# Binding a charged loop surface on a YjgF-like protein

This site on a YjgF-like protein from Dikarya is mostly loop, and much of it is charged. An arginine lies among several acidic residues, with a little nonpolar surface from isoleucine, proline and alanine. Water already solvates charged groups well, so a binder has to repay the cost of displacing it with well-placed contacts.

Target sequence: MPAEKLEWSAIDGQEHPVLGPAWKSNGHVFTSGIVGQNYSNGRIPESLEEQTELAIANVKKVLEASGSSLDKVFKVLMFISHSDYSATVNKIYGKHFPQKPARSCVVVAFMDAAIKVELEVVASTD

Starting design, a 63-residue minibinder: RRYVARVQDAKGRKYRAESLDVEEAREAGLTEEEAKRALREEAEEAREDNDDDYTVLSVEVER

This is the structural model for those sequences.
């Protein structure tokens, strides 16, 4: 079966000129990097805890719109803007991903300074 | 660089909100003061449109 694109409209997201929120192929969902930004109003929580919760909630929304769910995630790329954030982010992350997906976590400079955490995941649709 | 509105909701939570590119504002003929005022007004209008109870805390250049 050919790969299928998830449309931004399926998650009430704004169109983007060069990327979509996710693609499905062969029983798997591959998401874009997903940040803690409200899709309806574009606002970003300043609190690391709140931004992390929103980023994960956004991953959940994209996965559910793709026929998947958080508990089906088996691969995570995580980006944080400062090494001091790791303990707080892991505490929240661990509550949502008790299955312990394969993960890399790295510190990066984001193009938008308000972003503190970003997740990109692979999940099964089974 | 961007002009950025910061807002606070009724529970005291703070957000980076509406923003405007500094160079884009300059190219449109806006002074810094005009750009900040326009962005504050946009953030105030969004409050009314979104049914959110929040206060605009500041409009500053984000570094």
């Amino acid at each position: 079966m050919p790969a299928e694109k998830l449309e931004w409209s399926a998650i009430d997201g704004q169109e983007h000129p060069v990327l979509g929120p996710a693609w499905k192929s062969n029983g798997h969902v591959f998401t874009s990097g997903i940040v803690g930004q409200n899709y309806s109003n574009g606002r970003i929580p300043e609190s690391l805890e709140e931004q992390t919760e929103l980023a994960i909630a956004n991953v959940k929304k994209v996965l559910e719109a793709s026929g998947s769910s958080l508990d089906k995630v088996f691969k995570v790329l995580m980006f944080i803007s400062h090494s001091d954030y790791s303990a707080t982010v892991n505490k929240i992350y661990g509550k949502h991903f008790p299955q312990k997906p394969a993960r890399s976590c790295v510190v990066v400079a984001f193009m938008d300074a308000a972003i503190k955490v970003e997740l990109e995941v692979v999940a099964s649709t089974d | 660089r961007r002009y950025v509105a910061r807002v606070q909701d009724a529970k005291g939570r703070k957000y980076r909100a509406e923003s405007l590119d500094v160079e884009e504002a300059r190219e449109a003929g806006l002074t810094e003061e005009e750009a900040k005022r326009a962005l504050r007004e946009e953030a105030e209008e969004a409050r009314e449109d979104n049914d959110d109870d929040y206060t605009v805390l500041s409009v500053e250049v984000e570094r």

Every structure and binding effect described here is predicted by computation, not measured.

At the start, the binder's second strand lies along a target loop, with backbone hydrogen bonds from binder K14 to target E46 and from binder R16 to target I44. Binder Y15 rests against target R43, I44 and P45. Binder R6, R16 and E18 form salt bridges with target E46, D112 and R43, respectively.

## 1. R13->L, E18->I and A43->R

With R13->L, E18->I and A43->R, computed binding goes down sharply from the starting design. No reliable pose emerges, so only the old contacts offer clues. Binder R13 lies against target E50, and binder E18 pairs with target R43; both become nonpolar. The new arginine in the binder's second helix may also repel target R43. Poorer charge matching is plausible, but no one swap can be blamed.

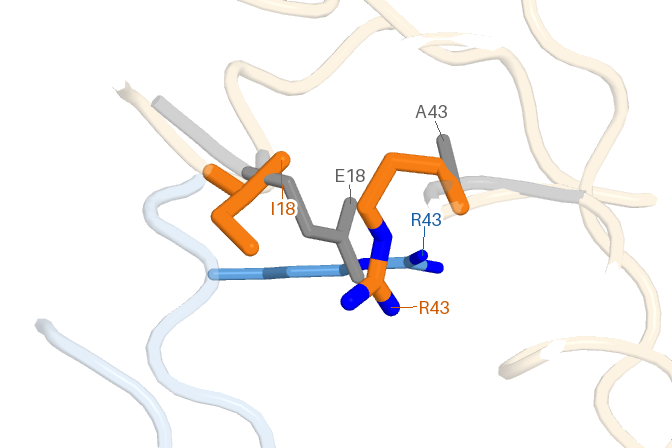
Binder swaps E18->I and A43->R near target R43, overlaid on the earlier pose, with old side chains gray, new ones orange and target residues blue. These views use one predicted model apiece and draw its polar contacts as dashes; the text goes by what most predictions agree on, which may be fewer bonds.

## 2. V7->L and K14->E

The pair V7->L and K14->E is strongly disfavored by the calculation. In the starting design, binder V7 on the first strand touches target R43, and binder K14 lies against target E46. Glutamate would put two acids together, and leucine may fit differently, but the new pose is too uncertain to tell.

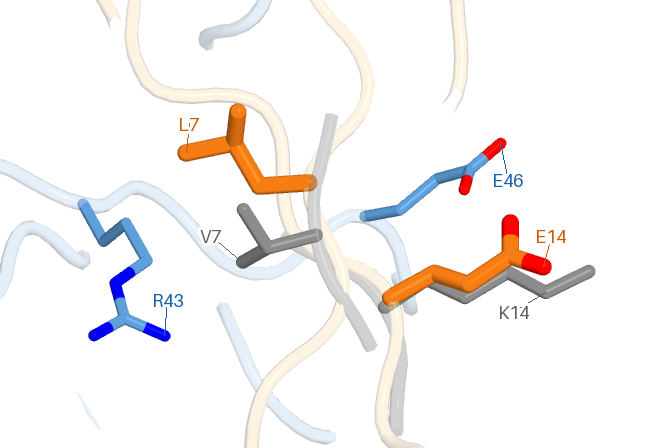
Binder swaps K14->E and V7->L with target R43 and E46.

## 3. R6->Y and Y15->N

Combining R6->Y with Y15->N gives a far poorer predicted binder, with no dependable placement. Tyrosine cannot reproduce the salt bridge from binder R6 to target E46, and asparagine lacks the broad ring that covers target R43, I44 and P45. Either loss could matter.

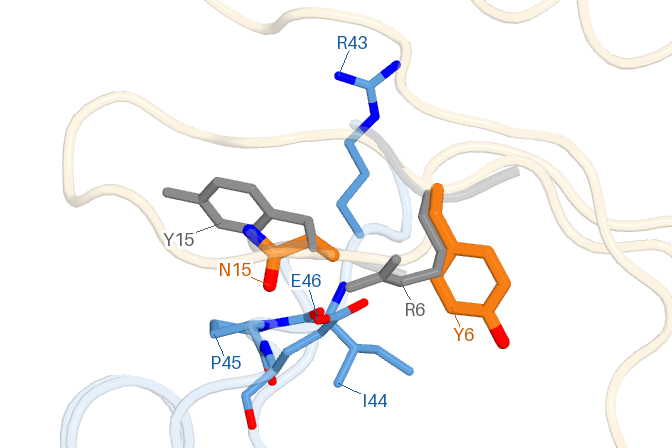
Binder swaps Y15->N and R6->Y, overlaid on the earlier pose, with target R43, I44, P45 and E46.

## 4. V56->I and E62->Q

Computed binding goes up with V56->I and E62->Q, making this the best design so far. Both sit on the binder's third strand, where position 56 has no lasting target contact before or after. Binder E62 sits near the like charge of target D112, whereas neutral Q62 settles against target A113 and A114. Relief of repulsion is a likely contributor, though the swaps are not separated.

Target R43 also changes partners, gaining a salt bridge with binder D52 and losing its bridge to binder E18 and its packing with binder V7 and A17.

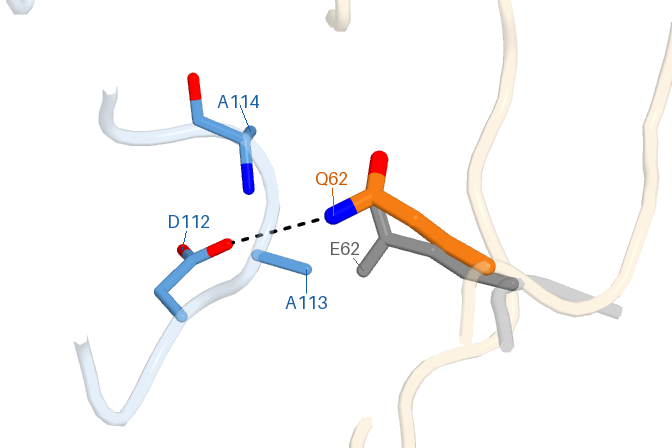
Binder swap E62->Q with target D112, A113 and A114.

## 5. Y15->H

On its own, Y15->H is predicted to be very harmful relative to design 4. The binder no longer finds a well-defined position. Histidine is aromatic, but smaller and more polar than tyrosine, which suggests that the surface formed by target R43, I44 and P45 needs the larger ring.

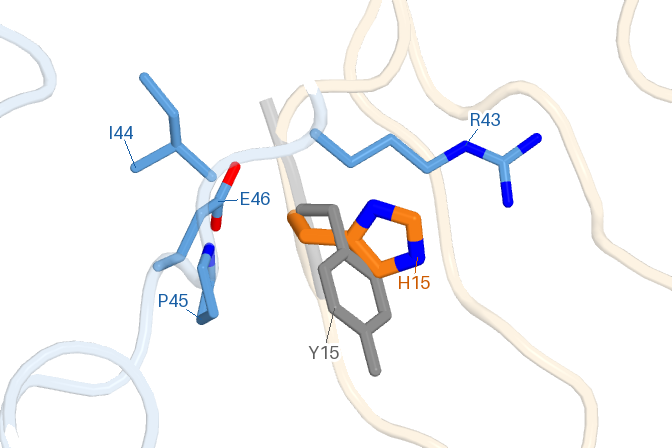
Binder swap Y15->H, overlaid on the earlier pose, with target R43, I44, P45 and E46.

## 6. Y15->S and R16->M

Y15->S with R16->M sends computed binding far down and leaves the pose unresolved. Serine offers little of tyrosine's packing surface. Methionine might still lie against target I44 and A114 as binder R16 does, but it has no charge to pair with target D112.

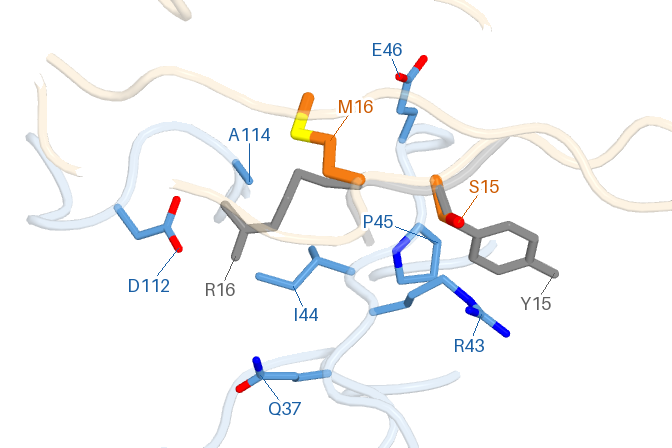
Binder swaps R16->M and Y15->S with target Q37, R43, I44, P45, E46, D112 and A114.

## 7. V4->A

The single swap V4->A is predicted to be beneficial and joins the best design so far. Neither side chain at this first-strand position holds a contact with the target, so the contacts do not explain the gain. An effect on the binder's own packing is possible.

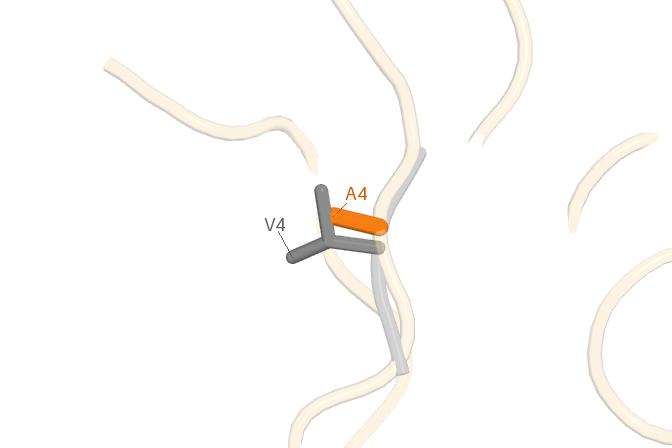
Binder swap V4->A, with no target residue close enough to draw.

## 8. A28->L and D52->E

Together, A28->L and D52->E are predicted to be neutral, and neither is kept. Binder position 28, in the first helix, stays out of regular contact with the target. At loop position 52, glutamate preserves aspartate's salt bridge with target R43, and binder E18 regains its own bridge to that arginine. An extra ion pair need not bring a net gain.

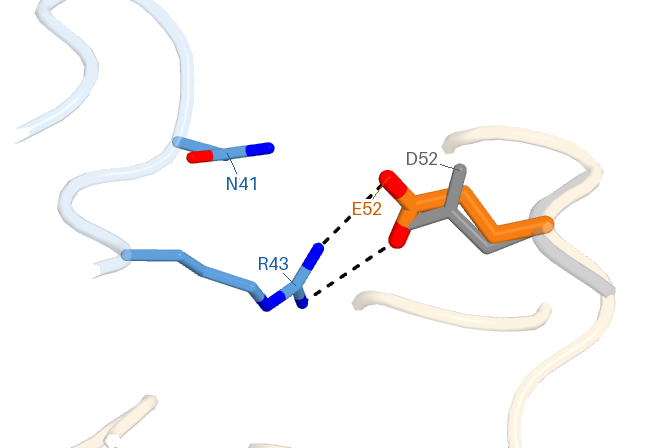
Binder swap D52->E with target N41 and R43.

## 9. R1->G and A5->V

The calculation favors R1->G with A5->V, and both are carried forward. Neither the binder's first residue nor position 5 on its first strand engages the target consistently, before or after. Nearby, binder R2 gains packing and a salt bridge with target D112, while binder Q62 loses a hydrogen bond to it. The benefit may be indirect, through a small adjustment of the strand.

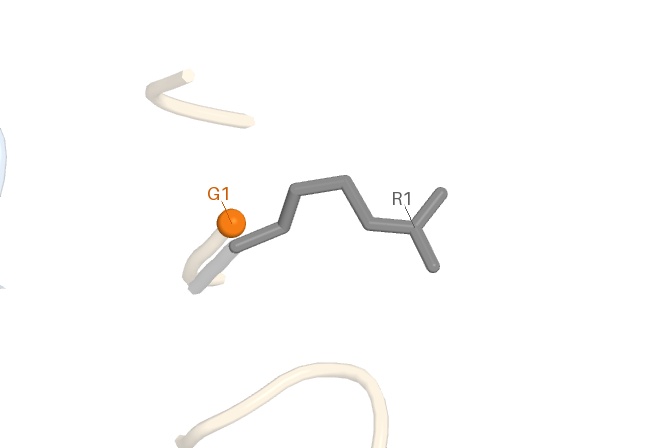
Binder swap R1->G, with no target residue near enough to show.

## 10. V7->I, D52->E and V61->E

V7->I, D52->E and V61->E yield a better predicted binder, which becomes the best design so far. Binder V7 only grazes target R43, while I7, one carbon larger and still beta-branched, packs against it. Binder E52 keeps the salt bridge to that arginine, and third-strand position 61 has no persistent target contact in either form. The added packing is a reasonable explanation, but it is not tested alone.

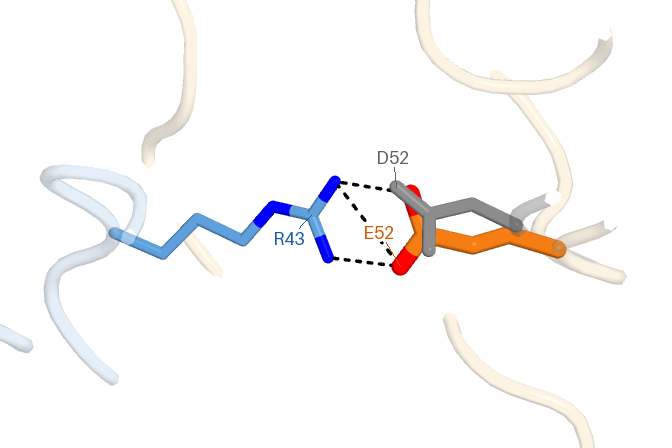
Binder swap D52->E with target R43.

## 11. K14->M and R16->I

K14->M and R16->I are predicted to be strongly deleterious compared with design 10, and no trustworthy pose remains. Both new residues could in principle make the backbone hydrogen bonds to target E46 and I44. Neither, however, offers positive charge to target E46 or D112, which may explain the loss.

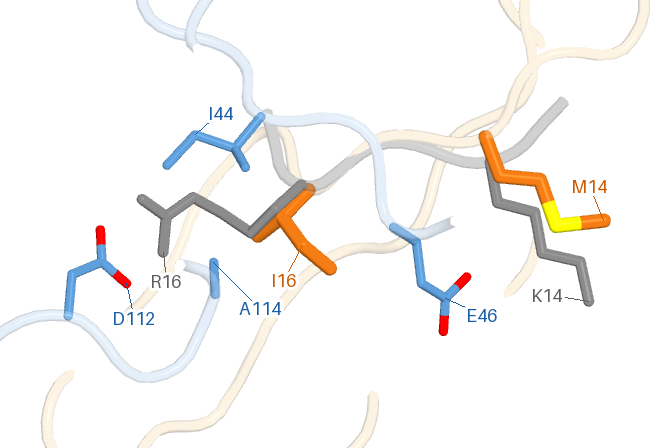
Binder swaps R16->I and K14->M with target I44, E46, D112 and A114.

## 12. K14->L and R16->E

With K14->L and R16->E, computed binding goes down steeply and the binder's placement is uncertain. Leucine removes the positive charge beside target E46. Glutamate would turn the attraction between binder position 16 and target D112 into repulsion.

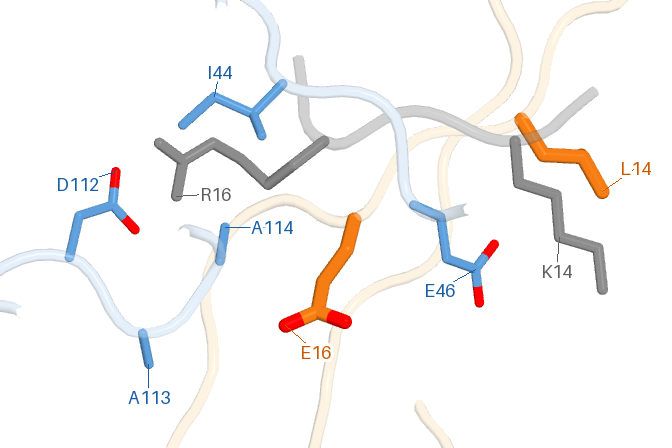
Binder swaps R16->E and K14->L with target I44, E46, D112, A113 and A114.

## 13. R2->H and Q62->F

The design carrying R2->H and Q62->F is a much poorer predicted binder. In the best design so far, binder R2 and Q62 now make only glancing contact with target D112 and A114, respectively. After the swaps, H2 rests against target D112 and F62 brushes target A113. These modest changes do not explain so large a drop, although losing positive charge near the aspartate may contribute.

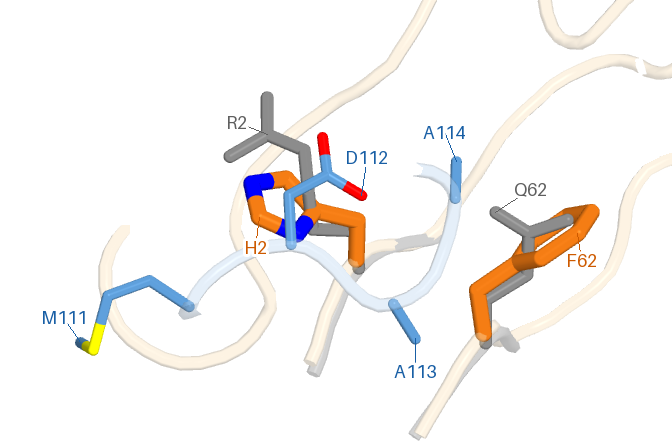
Binder swaps R2->H and Q62->F with target M111, D112, A113 and A114.

## 14. R13->K and R63->F

R13->K with R63->F is predicted to be harmless, but brings no gain and is not kept. Binder K13 lies against target E50 as arginine does, and adds a salt bridge. The binder's last residue only skims target A113 in either form. Lysine appears to be an adequate substitute at position 13, probably because it is also long and positive.

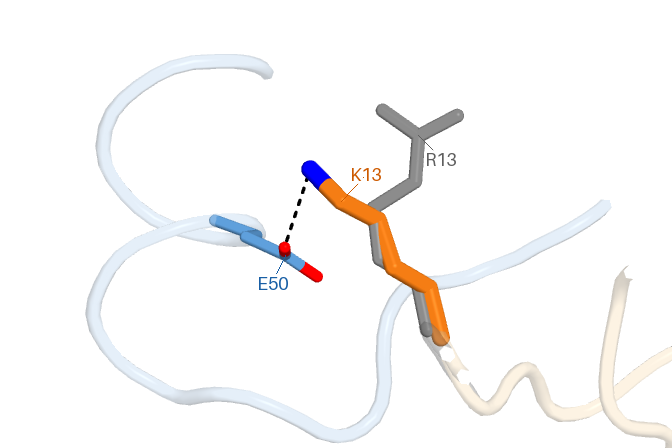
Binder swap R13->K with target E50.

## 15. I7->W and K14->W

Two tryptophans, I7->W and K14->W, are heavily disfavored by the calculation, which finds no convincing pose. Binder I7 and K14 fit against target R43 and E46, respectively. Large, rigid rings may crowd those contacts and disturb the backbone pairing, and the lysine's charge is lost too.

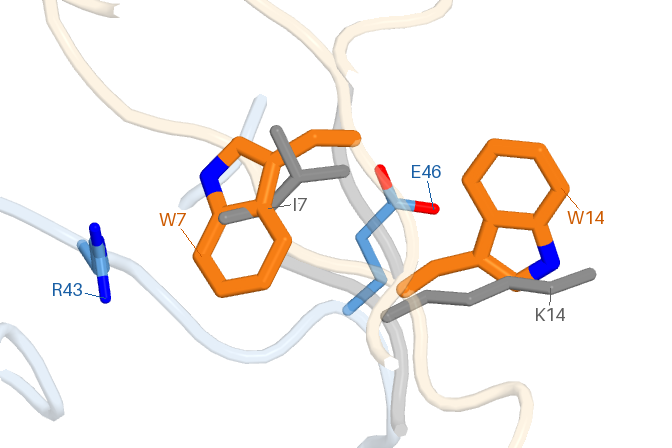
Binder swaps K14->W and I7->W with target R43 and E46.

## 16. D21->P and D49->R

After D21->P and D49->R, computed binding is about the same, so the best design so far stands. Binder positions 21, on the second strand, and 49, in the second helix, make no sustained target contact in either design. That may be why such large chemical changes are tolerated.

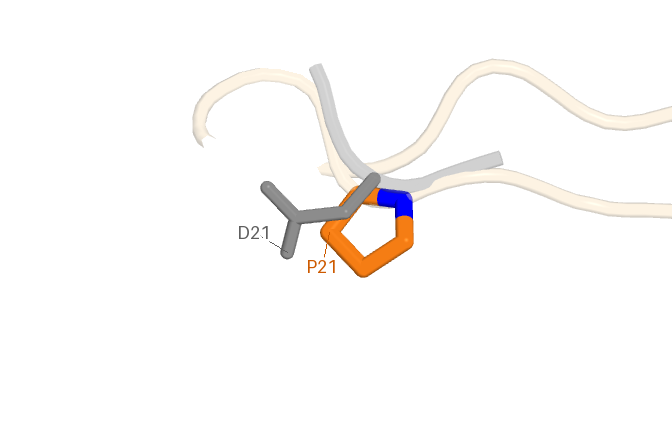
Binder swap D21->P, with no target residue within drawing range.

## 17. R6->E and R63->V

R6->E and R63->V are predicted to be harmful and are dropped. The salt bridge from binder R6 to target E46 gives way to two neighboring negative charges. Binder position 63 keeps its marginal contact with target A113, so the charge reversal is the likelier cause.

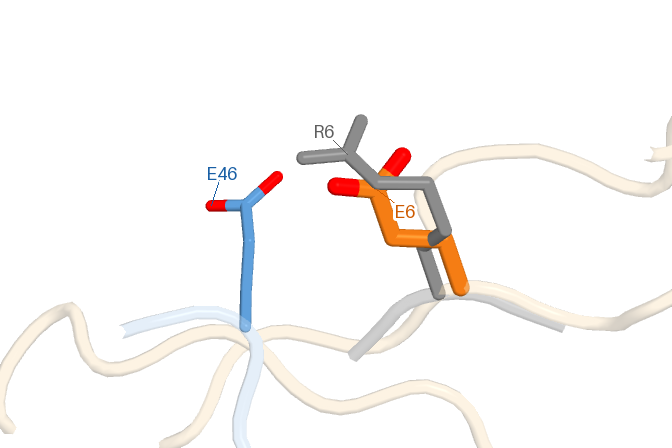
Binder swap R6->E with target E46.

## 18. R16->M

R16->M alone makes a far poorer predicted binder. Binder M16 retains the backbone hydrogen bond to target I44 and the contact with target A114, while its other packing shifts from target I44 to E46. The salt bridge with target D112 is gone. Because the backbone pairing survives, the result points to arginine's side chain, most likely its charge.

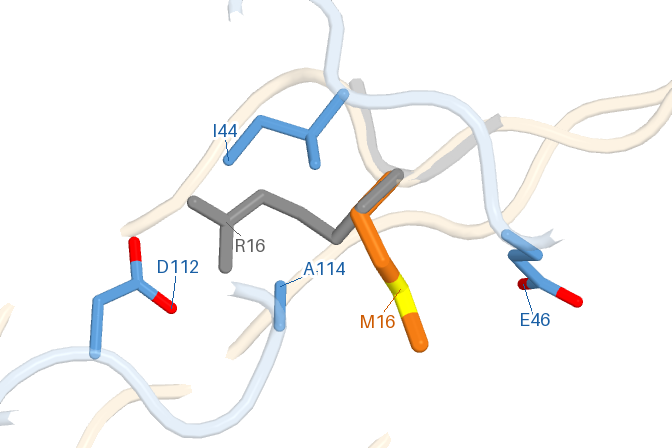
Binder swap R16->M with target I44, E46, D112 and A114.

## 19. E52->P and R63->M

With E52->P and R63->M, computed binding goes down, and neither swap is kept. Binder P52 loses the salt bridge with target R43, and binder D51 forms one instead. Position 63 still only brushes target A113. The replacement bridge may be less well placed, or proline may strain the binder's loop, though an effect of M63 cannot be excluded.

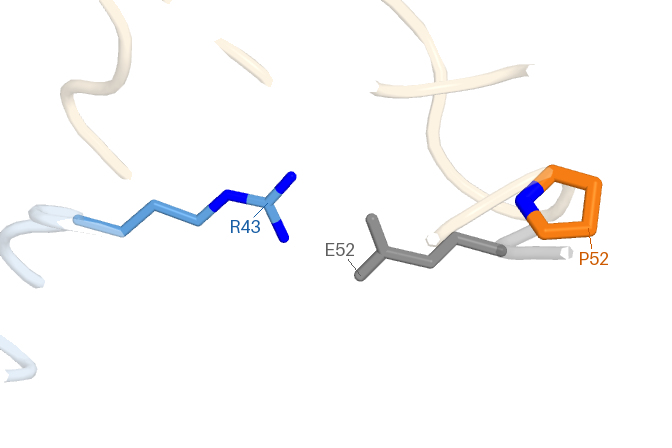
Binder swap E52->P with target R43.

## The final design

Design 10 is the best overall, and a far better predicted binder than the start, with a confidently modelled interface. It carries R1->G, V4->A, A5->V, V7->I, D52->E, V56->I, V61->E and E62->Q.

Final sequence: GRYAVRIQDAKGRKYRAESLDVEEAREAGLTEEEAKRALREEAEEAREDNDEDYTILSVEEQR

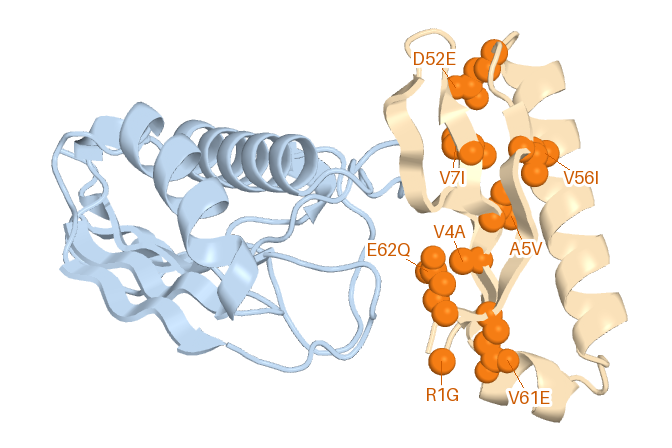
The whole final complex, with the target pale blue, the binder pale orange and side chains that differ from the start as orange spheres.

## What this target wants

The predictions favor a binder strand that pairs its backbone with target I44 and E46 through binder positions 16 and 14. The firmest side-chain evidence comes from single swaps: binder Y15 supplies a broad ring over target R43, I44 and P45, and binder R16 reaches target D112. Binder K14 also looks worth keeping, although it is only ever changed alongside another residue.

Around that strand, the favored designs match the target's charges. Binder R6 pairs with target E46, arginine or lysine at binder position 13 meets target E50, and an acid at binder position 52 pairs with target R43. Binder I7 and Y54 pack against that same arginine. Small swaps without direct contacts, as in the binder's first strand, can also improve computed binding.

The predictions argue against shrinking the ring at binder position 15 or removing the charge at 16. With less certainty, because the swaps come in combination, they also disfavor acids at binder positions 6, 14 and 62, tryptophans at 7 and 14, histidine at 2 with phenylalanine at 62, and proline at 52.